The starting design is an 87-residue minibinder against an acetyltransferase of the GNAT family from Propionibacteriales.

Target: MPWIEVHPAGPENEHALATLENAAWALELRARPRTGVDEPFFGPHRQPGDVLVAVEEPDGVILGHVDLDRQFTAPSNAHVLRLLNLLVSPAARGQGIGAKLLAAAVEEARVRGARKVEVRALATNATAVDLYTRAGFAEEARFHHEFALPDGRLVDDVWFARWIG

Starting binder: MTEQERESMEVVVKRLSKLFPELKGAILDDFELIKEGDRAVFQFKKNGNITLELWEDDDGDTAIAYINKKKKLMRMFFFPSSGSSSF

Predicted structure:
Amino acid sequence: MPWIEVHPAGPENEHALATLENAAWALELRARPRTGVDEPFFGPHRQPGDVLVAVEEPDGVILGHVDLDRQFTAPSNAHVLRLLNLLVSPAARGQGIGAKLLAAAVEEARVRGARKVEVRALATNATAVDLYTRAGFAEEARFHHEFALPDGRLVDDVWFARWIG
Amino acid sequence: MTEQERESMEVVVKRLSKLFPELKGAILDDFELIKEGDRAVFQFKKNGNITLELWEDDDGDTAIAYINKKKKLMRMFFFPSSGSSSF
Repeated sequence: MPWIEVHPAGPENEHALATLENAAWALELRARPRTGVDEPFFGPHRQPGDVLVAVEEPDGVILGHVDLDRQFTAPSNAHVLRLLNLLVSPAARGQGIGAKLLAAAVEEARVRGARKVEVRALATNATAVDLYTRAGFAEEARFHHEFALPDGRLVDDVWFARWIG
Repeated sequence: MTEQERESMEVVVKRLSKLFPELKGAILDDFELIKEGDRAVFQFKKNGNITLELWEDDDGDTAIAYINKKKKLMRMFFFPSSGSSSF
């Protein structure tokens, strides 16, 4: 009987995650061009331990991911964890994977000693905005016309935050 | 704790031990209901103290957060809400 796990990625997940990002790309949801399936997913700015994966078990099917980041290494900012690039496989939509990834990311933030979680979305990403709002995140900042989409449209960047303790 | 509540907790602990074999022989150190009873927290003495948090998510799935703070290990499990015992 299948179940879903969310846990840190390993190096062996690289191709599957690159394939997922390629498949999940959408003009209105991303400010950068579609990446190729053979482009590196991990690198100096994104190590396997910085990525949570949602996996359908027992078959090991990657359903989505979310990245974890710290903007600064200074002790005064150490209580803040930032979430980036929450993505769900198009084939896995309608299974609540985004909410599961977000719940796991918040719990991981607690384990790391964070007290505040931040996440951002382009204003055109209505699915992400709804997900974050339903999870108790509130808009903290909006940067007007912060990004140009590949088709030239200027879109707002919205930052959400949730105090977790 | 009522006798009925204790028996229910023992059933859940038995199921958790089947899901997580590393809990075999572990002693339940603490049990708590949080968020107005919506989340059960079990703390076990073994291998750096393991915390399991259980709740029902918005999809009706049984969610289990497996936490070992000393090892900085967190994994989360979501079991379907089907008519069979999903947990």

All structures and binding effects described here come from a model's calculations, not from measurement.

The binder's fifth strand pairs with a strand near the target's N-terminus, with backbone hydrogen bonds from binder Met76 to target Val6 and from binder Phe78 to target Ile4. On one face, binder Met74, Met76 and Phe78 reach a target helix running from Lys100 to Val111. On the other, binder Arg75, Phe77 and Phe79 meet target His7, Glu5 and Trp3. Binder Asp57, Asp59 and Asp61 form salt bridges with target Lys100.

Every replacement is in the binder, and each trial is compared with the reference, the best design up to that point.

## Trial 1: Position 67

Ile67→His alters a fourth-strand residue that rests against target Glu107. Predicted binding is essentially unchanged, and the starting design remains the reference. The histidine touches target Val111 instead, apparently an even trade along the helix.

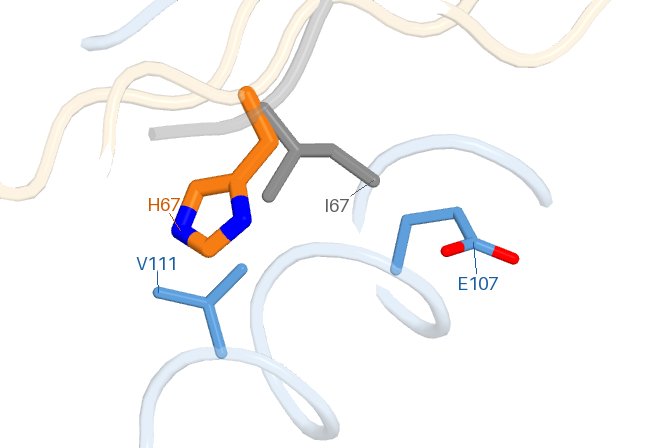
Ile67→His near target Glu107 and Val111, with the old side chain gray, the new one orange and target residues blue. The close-ups each come from a single predicted structure, whose polar contacts are dashed; the text follows the consensus of the predictions, so the two can differ.

## Trial 2: Positions 78, 79 and 80

Phe78→Ile/Phe79→Met/Pro80→Val changes the end of the pairing strand. Phe78 contacts target Ile4 and Lys100, while Phe79 and Pro80 lie against target Trp3. The result is a large predicted loss, and the set is dropped. The model cannot place this variant reliably. Removing both aromatic rings may cost too much nonpolar contact, though no single replacement can be blamed.

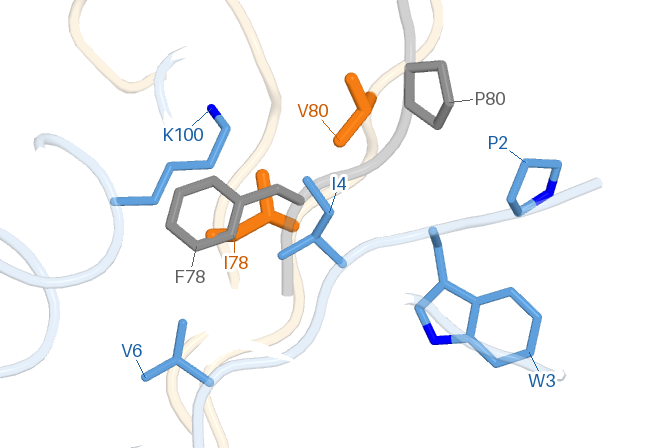
Phe78→Ile and Pro80→Val with target Pro2, Trp3, Ile4, Val6 and Lys100.

## Trial 3: Positions 53, 74 and 79

In Glu53→His/Met74→Leu/Phe79→Met, the original glutamate sits near the like charge of target Glu107, the methionine spans target Ala104, Glu107, Glu108 and Val111, and the phenylalanine meets target Trp3. The variant scores level with the reference and is not kept. His53 makes no consistent contact, Leu74 retains only the glutamates, and Met79 still reaches Trp3. Binder Arg39 gains a salt bridge to Glu107, so better electrostatics may offset reduced packing.

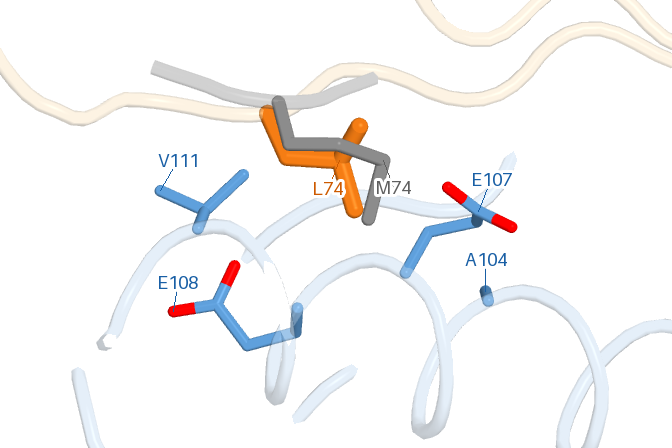
Met74→Leu with target Ala104, Glu107, Glu108 and Val111.

## Trial 4: Positions 65, 75 and 77

Next comes Ala65→Ser/Arg75→Tyr/Phe77→Ser. Ala65 only grazes target Glu107, Arg75 forms a salt bridge with target Glu5 and touches His7, and Phe77 also lies against Glu5. This combination is predicted to destabilize the complex severely and is discarded. No dependable pose emerges. Reshaping the surface that faces Glu5 is a plausible cause, but the effects cannot be separated.

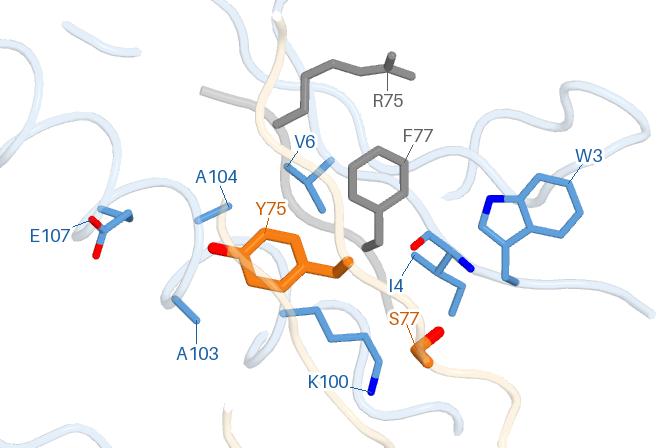
Arg75→Tyr and Phe77→Ser laid onto the reference pose, with target Trp3, Ile4, Val6, Lys100, Ala103, Ala104 and Glu107.

## Trial 5: Position 67

Ile67→Val trims a methyl group from the side chain beside target Glu107. It brings a predicted gain and becomes the reference. Val67 contacts target Val111, a good nonpolar match. Histidine reached the same partner without benefit, so the advantage may lie in valine's compact, β-branched shape, which suits a strand.

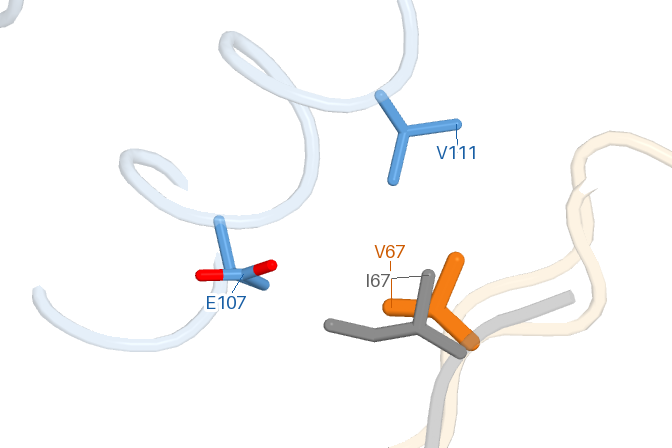
Ile67→Val with target Glu107 and Val111.

## Trial 6: Position 78

Phe78→Trp enlarges the ring that touches target Ile4 and Lys100. The model sees no clear difference, so phenylalanine stays. Tryptophan preserves the backbone hydrogen bond and side-chain contacts and adds target Val6, but binder Asp57 and Asp59 lose their salt bridges to Lys100. These changes may roughly cancel.

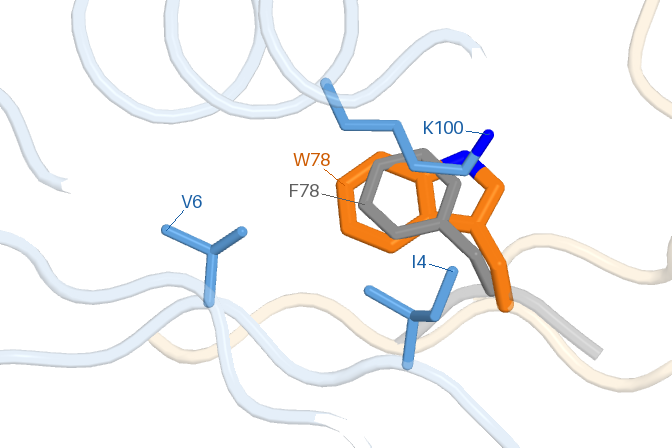
Phe78→Trp with target Ile4, Val6 and Lys100.

## Trial 7: Position 75

Arg75→Leu puts a nonpolar side chain where arginine pairs with target Glu5 and leans on His7. The variant is predicted to bind far more weakly and is set aside. With no trustworthy pose to inspect, one can only infer that leucine is a poor match for these polar neighbors.

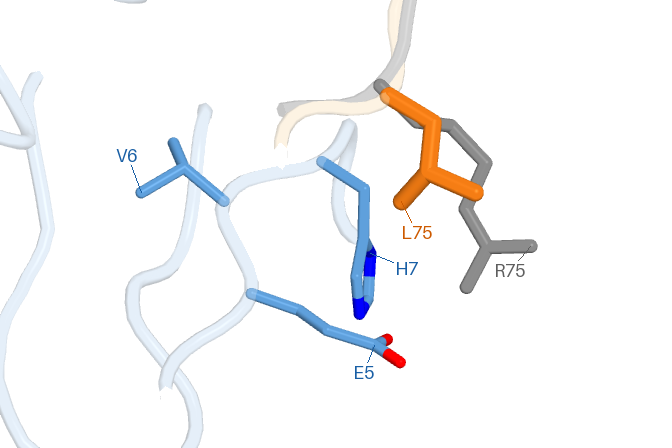
Arg75→Leu with target Glu5, Val6 and His7.

## Trial 8: Position 78

Phe78→Lys exchanges the ring against target Ile4 and Lys100 for a flexible, charged chain. It scores far below the reference, which stands. The binder's placement becomes uncertain. Lysine would offer little flat surface to Ile4 and bring a positive charge toward Lys100, and both are likely to be costly.

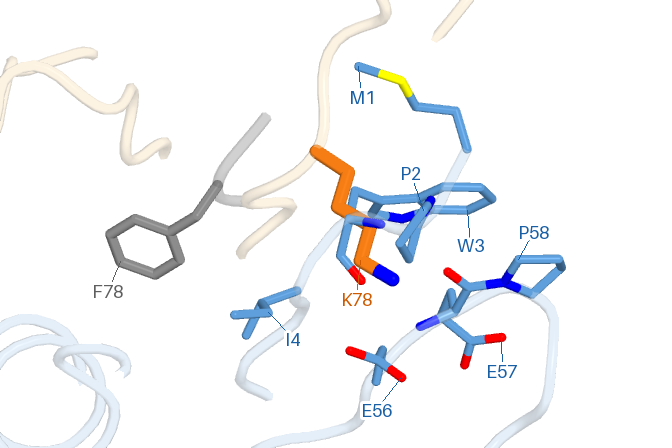
Phe78→Lys laid onto the reference pose, with target Met1, Pro2, Trp3, Ile4, Glu56, Glu57 and Pro58.

## Trial 9: Position 67

Val67→Leu lengthens the side chain touching target Val111. This is expected to hurt binding, so valine is retained. Leucine still touches Val111, leaving the contacts uninformative. Shape may matter more than size, since the bulkier histidine matched isoleucine earlier.

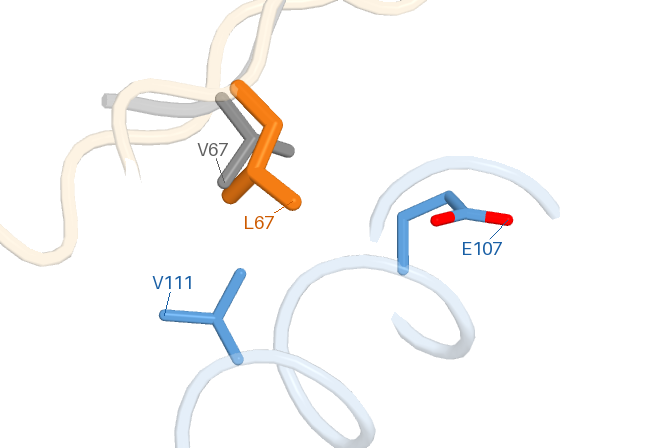
Val67→Leu with target Glu107 and Val111.

## Trial 10: Position 78

Phe78→Ala reduces the side chain against target Ile4 and Lys100 to a methyl group. A predicted loss follows, and the reference is unchanged. The backbone hydrogen bond and Lys100 contact survive, but side-chain packing with Ile4 disappears. Alanine probably leaves unfilled space, a milder problem than the charge that lysine brings.

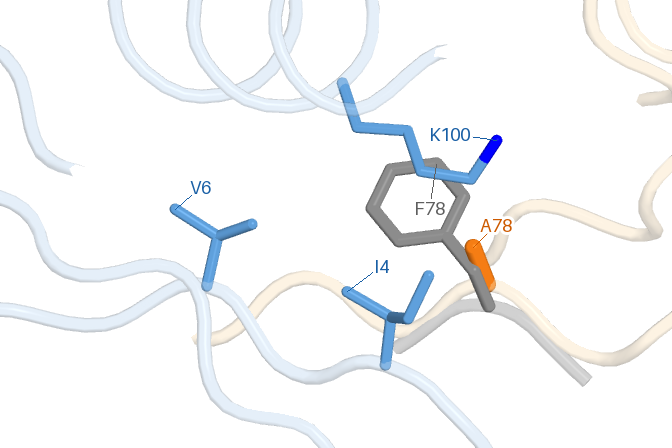
Phe78→Ala with target Ile4, Val6 and Lys100.

## Trial 11: Position 75

Arg75→Glu reverses the charge of the residue that bridges to target Glu5 and contacts His7. The variant is predicted to bind more tightly and takes over as the reference.

Glu75 keeps the His7 contact, although it now sits near the like charge of Glu5. Meanwhile the binder's first helix joins the interface: Arg15 forms salt bridges with target Glu5 and Glu57, and Val11 touches target Trp3 as binder Pro80 lets go. Removing a competing positive charge may make room for Arg15. Leucine also removed that charge, however, so glutamate's own polarity or negative charge probably matters too.

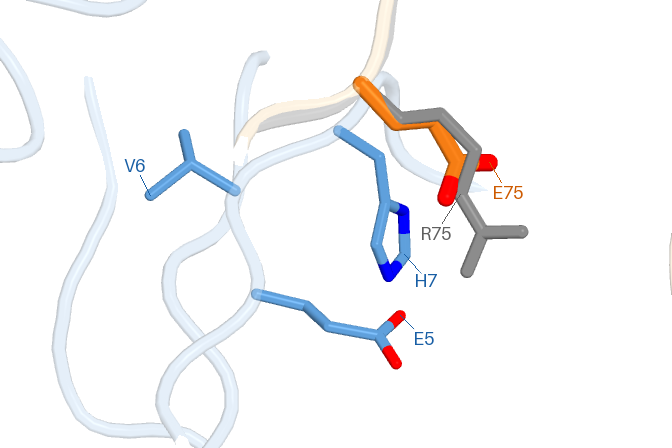
Arg75→Glu with target Glu5, Val6 and His7.

## Trial 12: Positions 61, 76 and 78

Asp61→Asn/Met76→Val/Phe78→Trp involves residues facing the target helix. Asp61 forms a salt bridge with target Lys100, Met76 touches target Ala103, Ala104 and Glu107, and Phe78 now contacts target Ile4, Val6 and Lys100. Together the replacements are predicted to stabilize the complex, and all are carried forward.

Asn61 only brushes Lys100, and the salt bridges from binder Asp57 and Asp59 also vanish. Val76 gives up Ala103 but keeps its backbone hydrogen bond, Trp78 retains phenylalanine's partners, and binder Phe87 arrives against target Trp3 and Ile4. Nonpolar packing may outweigh the lost charge pairs. Tryptophan alone was neutral in an earlier background, so the credit belongs to the set.

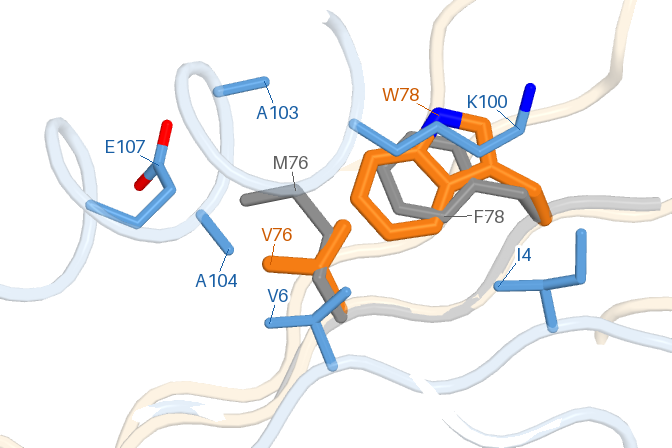
Phe78→Trp and Met76→Val with target Ile4, Val6, Lys100, Ala103, Ala104 and Glu107.

## Trial 13: Position 65

Ala65→Leu extends a side chain that scarcely reaches target Glu107. The predicted effect is negligible, and alanine stays. Leu65 makes fuller contact with Glu107 while binder Val76 loses its own, suggesting that packing is merely redistributed.

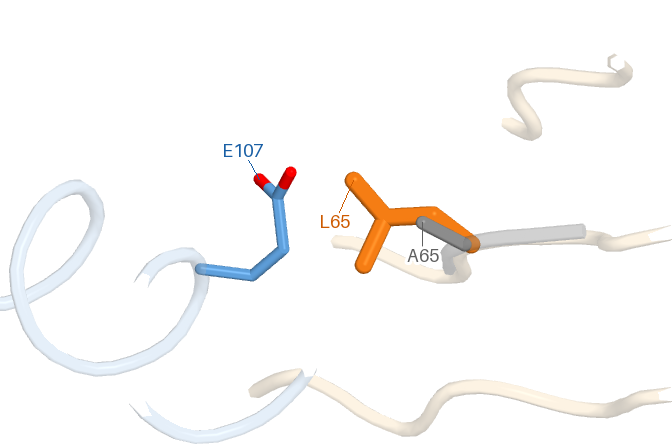
Ala65→Leu beside target Glu107.

## Trial 14: Position 15

Arg15→His changes the helix residue that forms salt bridges with target Glu5 and Glu57. The predicted loss is large, and arginine is kept. His15 touches target Trp3 instead, while binder Val11 and Phe87 lose their contacts with that end of the target strand. Shorter and mostly uncharged, histidine probably cannot anchor the helix to the acidic patch.

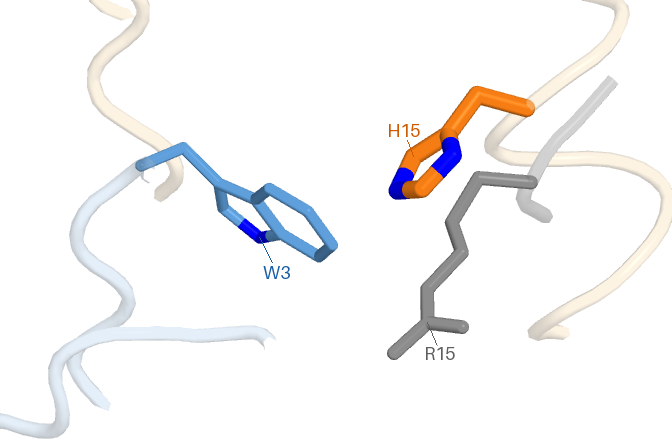
Arg15→His near target Trp3, with the previous binder laid onto the new pose.

## Trial 15: Positions 39, 74 and 87

Arg39→Tyr/Met74→Leu/Phe87→Tyr touches separate parts of the interface. Arg39 pairs with target Glu107 near Arg110, Met74 contacts target Leu52, Glu107, Glu108 and Val111, and Phe87 meets target Trp3, Ile4 and Lys100. The variant scores far below the reference and is not adopted. Its pose is unreliable. Leu74 was tolerated in an earlier combination, so the removed charge or the hydroxyl added at 87 may contribute, but neither is isolated.

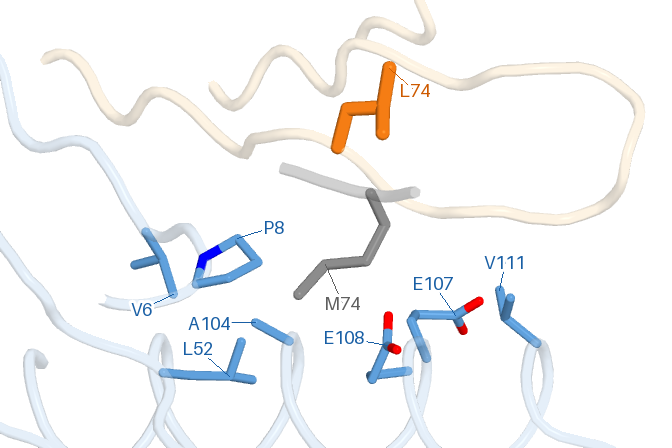
Met74→Leu with target Val6, Pro8, Leu52, Ala104, Glu107, Glu108 and Val111.

## Trial 16: Positions 15, 78 and 87

Arg15→Asn/Trp78→Gln/Phe87→Glu replaces the partner of target Glu5 and Glu57 along with the aromatic rings around target Ile4 and Lys100. The set is expected to hurt binding badly and is left behind. The model finds no convincing arrangement, plausibly because salt bridges and nonpolar packing are removed together.

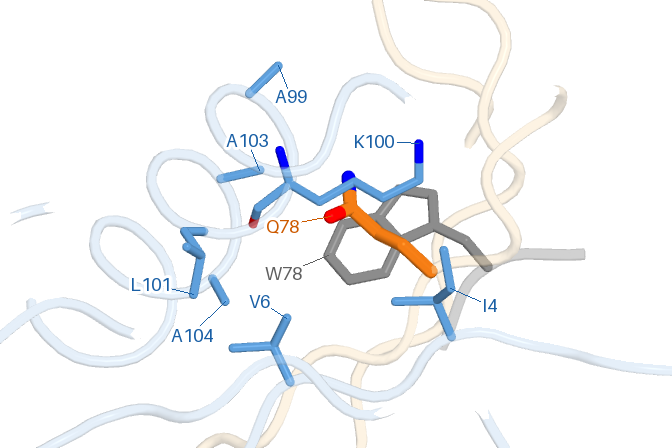
Trp78→Gln laid onto the reference pose, with target Ile4, Val6, Ala99, Lys100, Leu101, Ala103 and Ala104.

## The resulting design

The best design is the one from trial 12, carrying Asp61→Asn/Ile67→Val/Arg75→Glu/Met76→Val/Phe78→Trp. It is predicted to bind far more tightly than the start, with a confidently modelled interface.

Final binder: MTEQERESMEVVVKRLSKLFPELKGAILDDFELIKEGDRAVFQFKKNGNITLELWEDDDGNTAIAYVNKKKKLMEVFWFPSSGSSSF

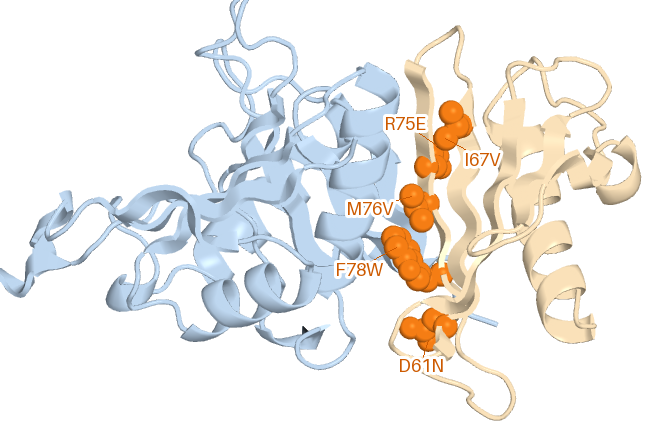
The whole final complex, with the target pale blue, the binder pale orange and side chains that differ from the start as orange spheres.

## What this target wants

The predictions favor a binder strand that pairs with target Ile4 and Val6 through the backbone at positions 78 and 76. Position 78 does best with an aromatic side chain, phenylalanine or tryptophan, against target Ile4, Val6 and Lys100. Along the target helix, valine is preferred at binder position 67, with nonpolar residues at 74 and 76. Binder Val11, Phe79 and Phe87 cover target Trp3, although their individual contributions remain untested.

The favored charge arrangement places binder Arg15 against target Glu5 and Glu57, with binder Glu75 beside target His7. Salt bridges to target Lys100 appear dispensable when other contacts compensate. The predictions argue against alanine or lysine at binder position 78, leucine at 67 or 75, histidine at 15, and combinations that strip aromatic rings from around the target's N-terminal strand.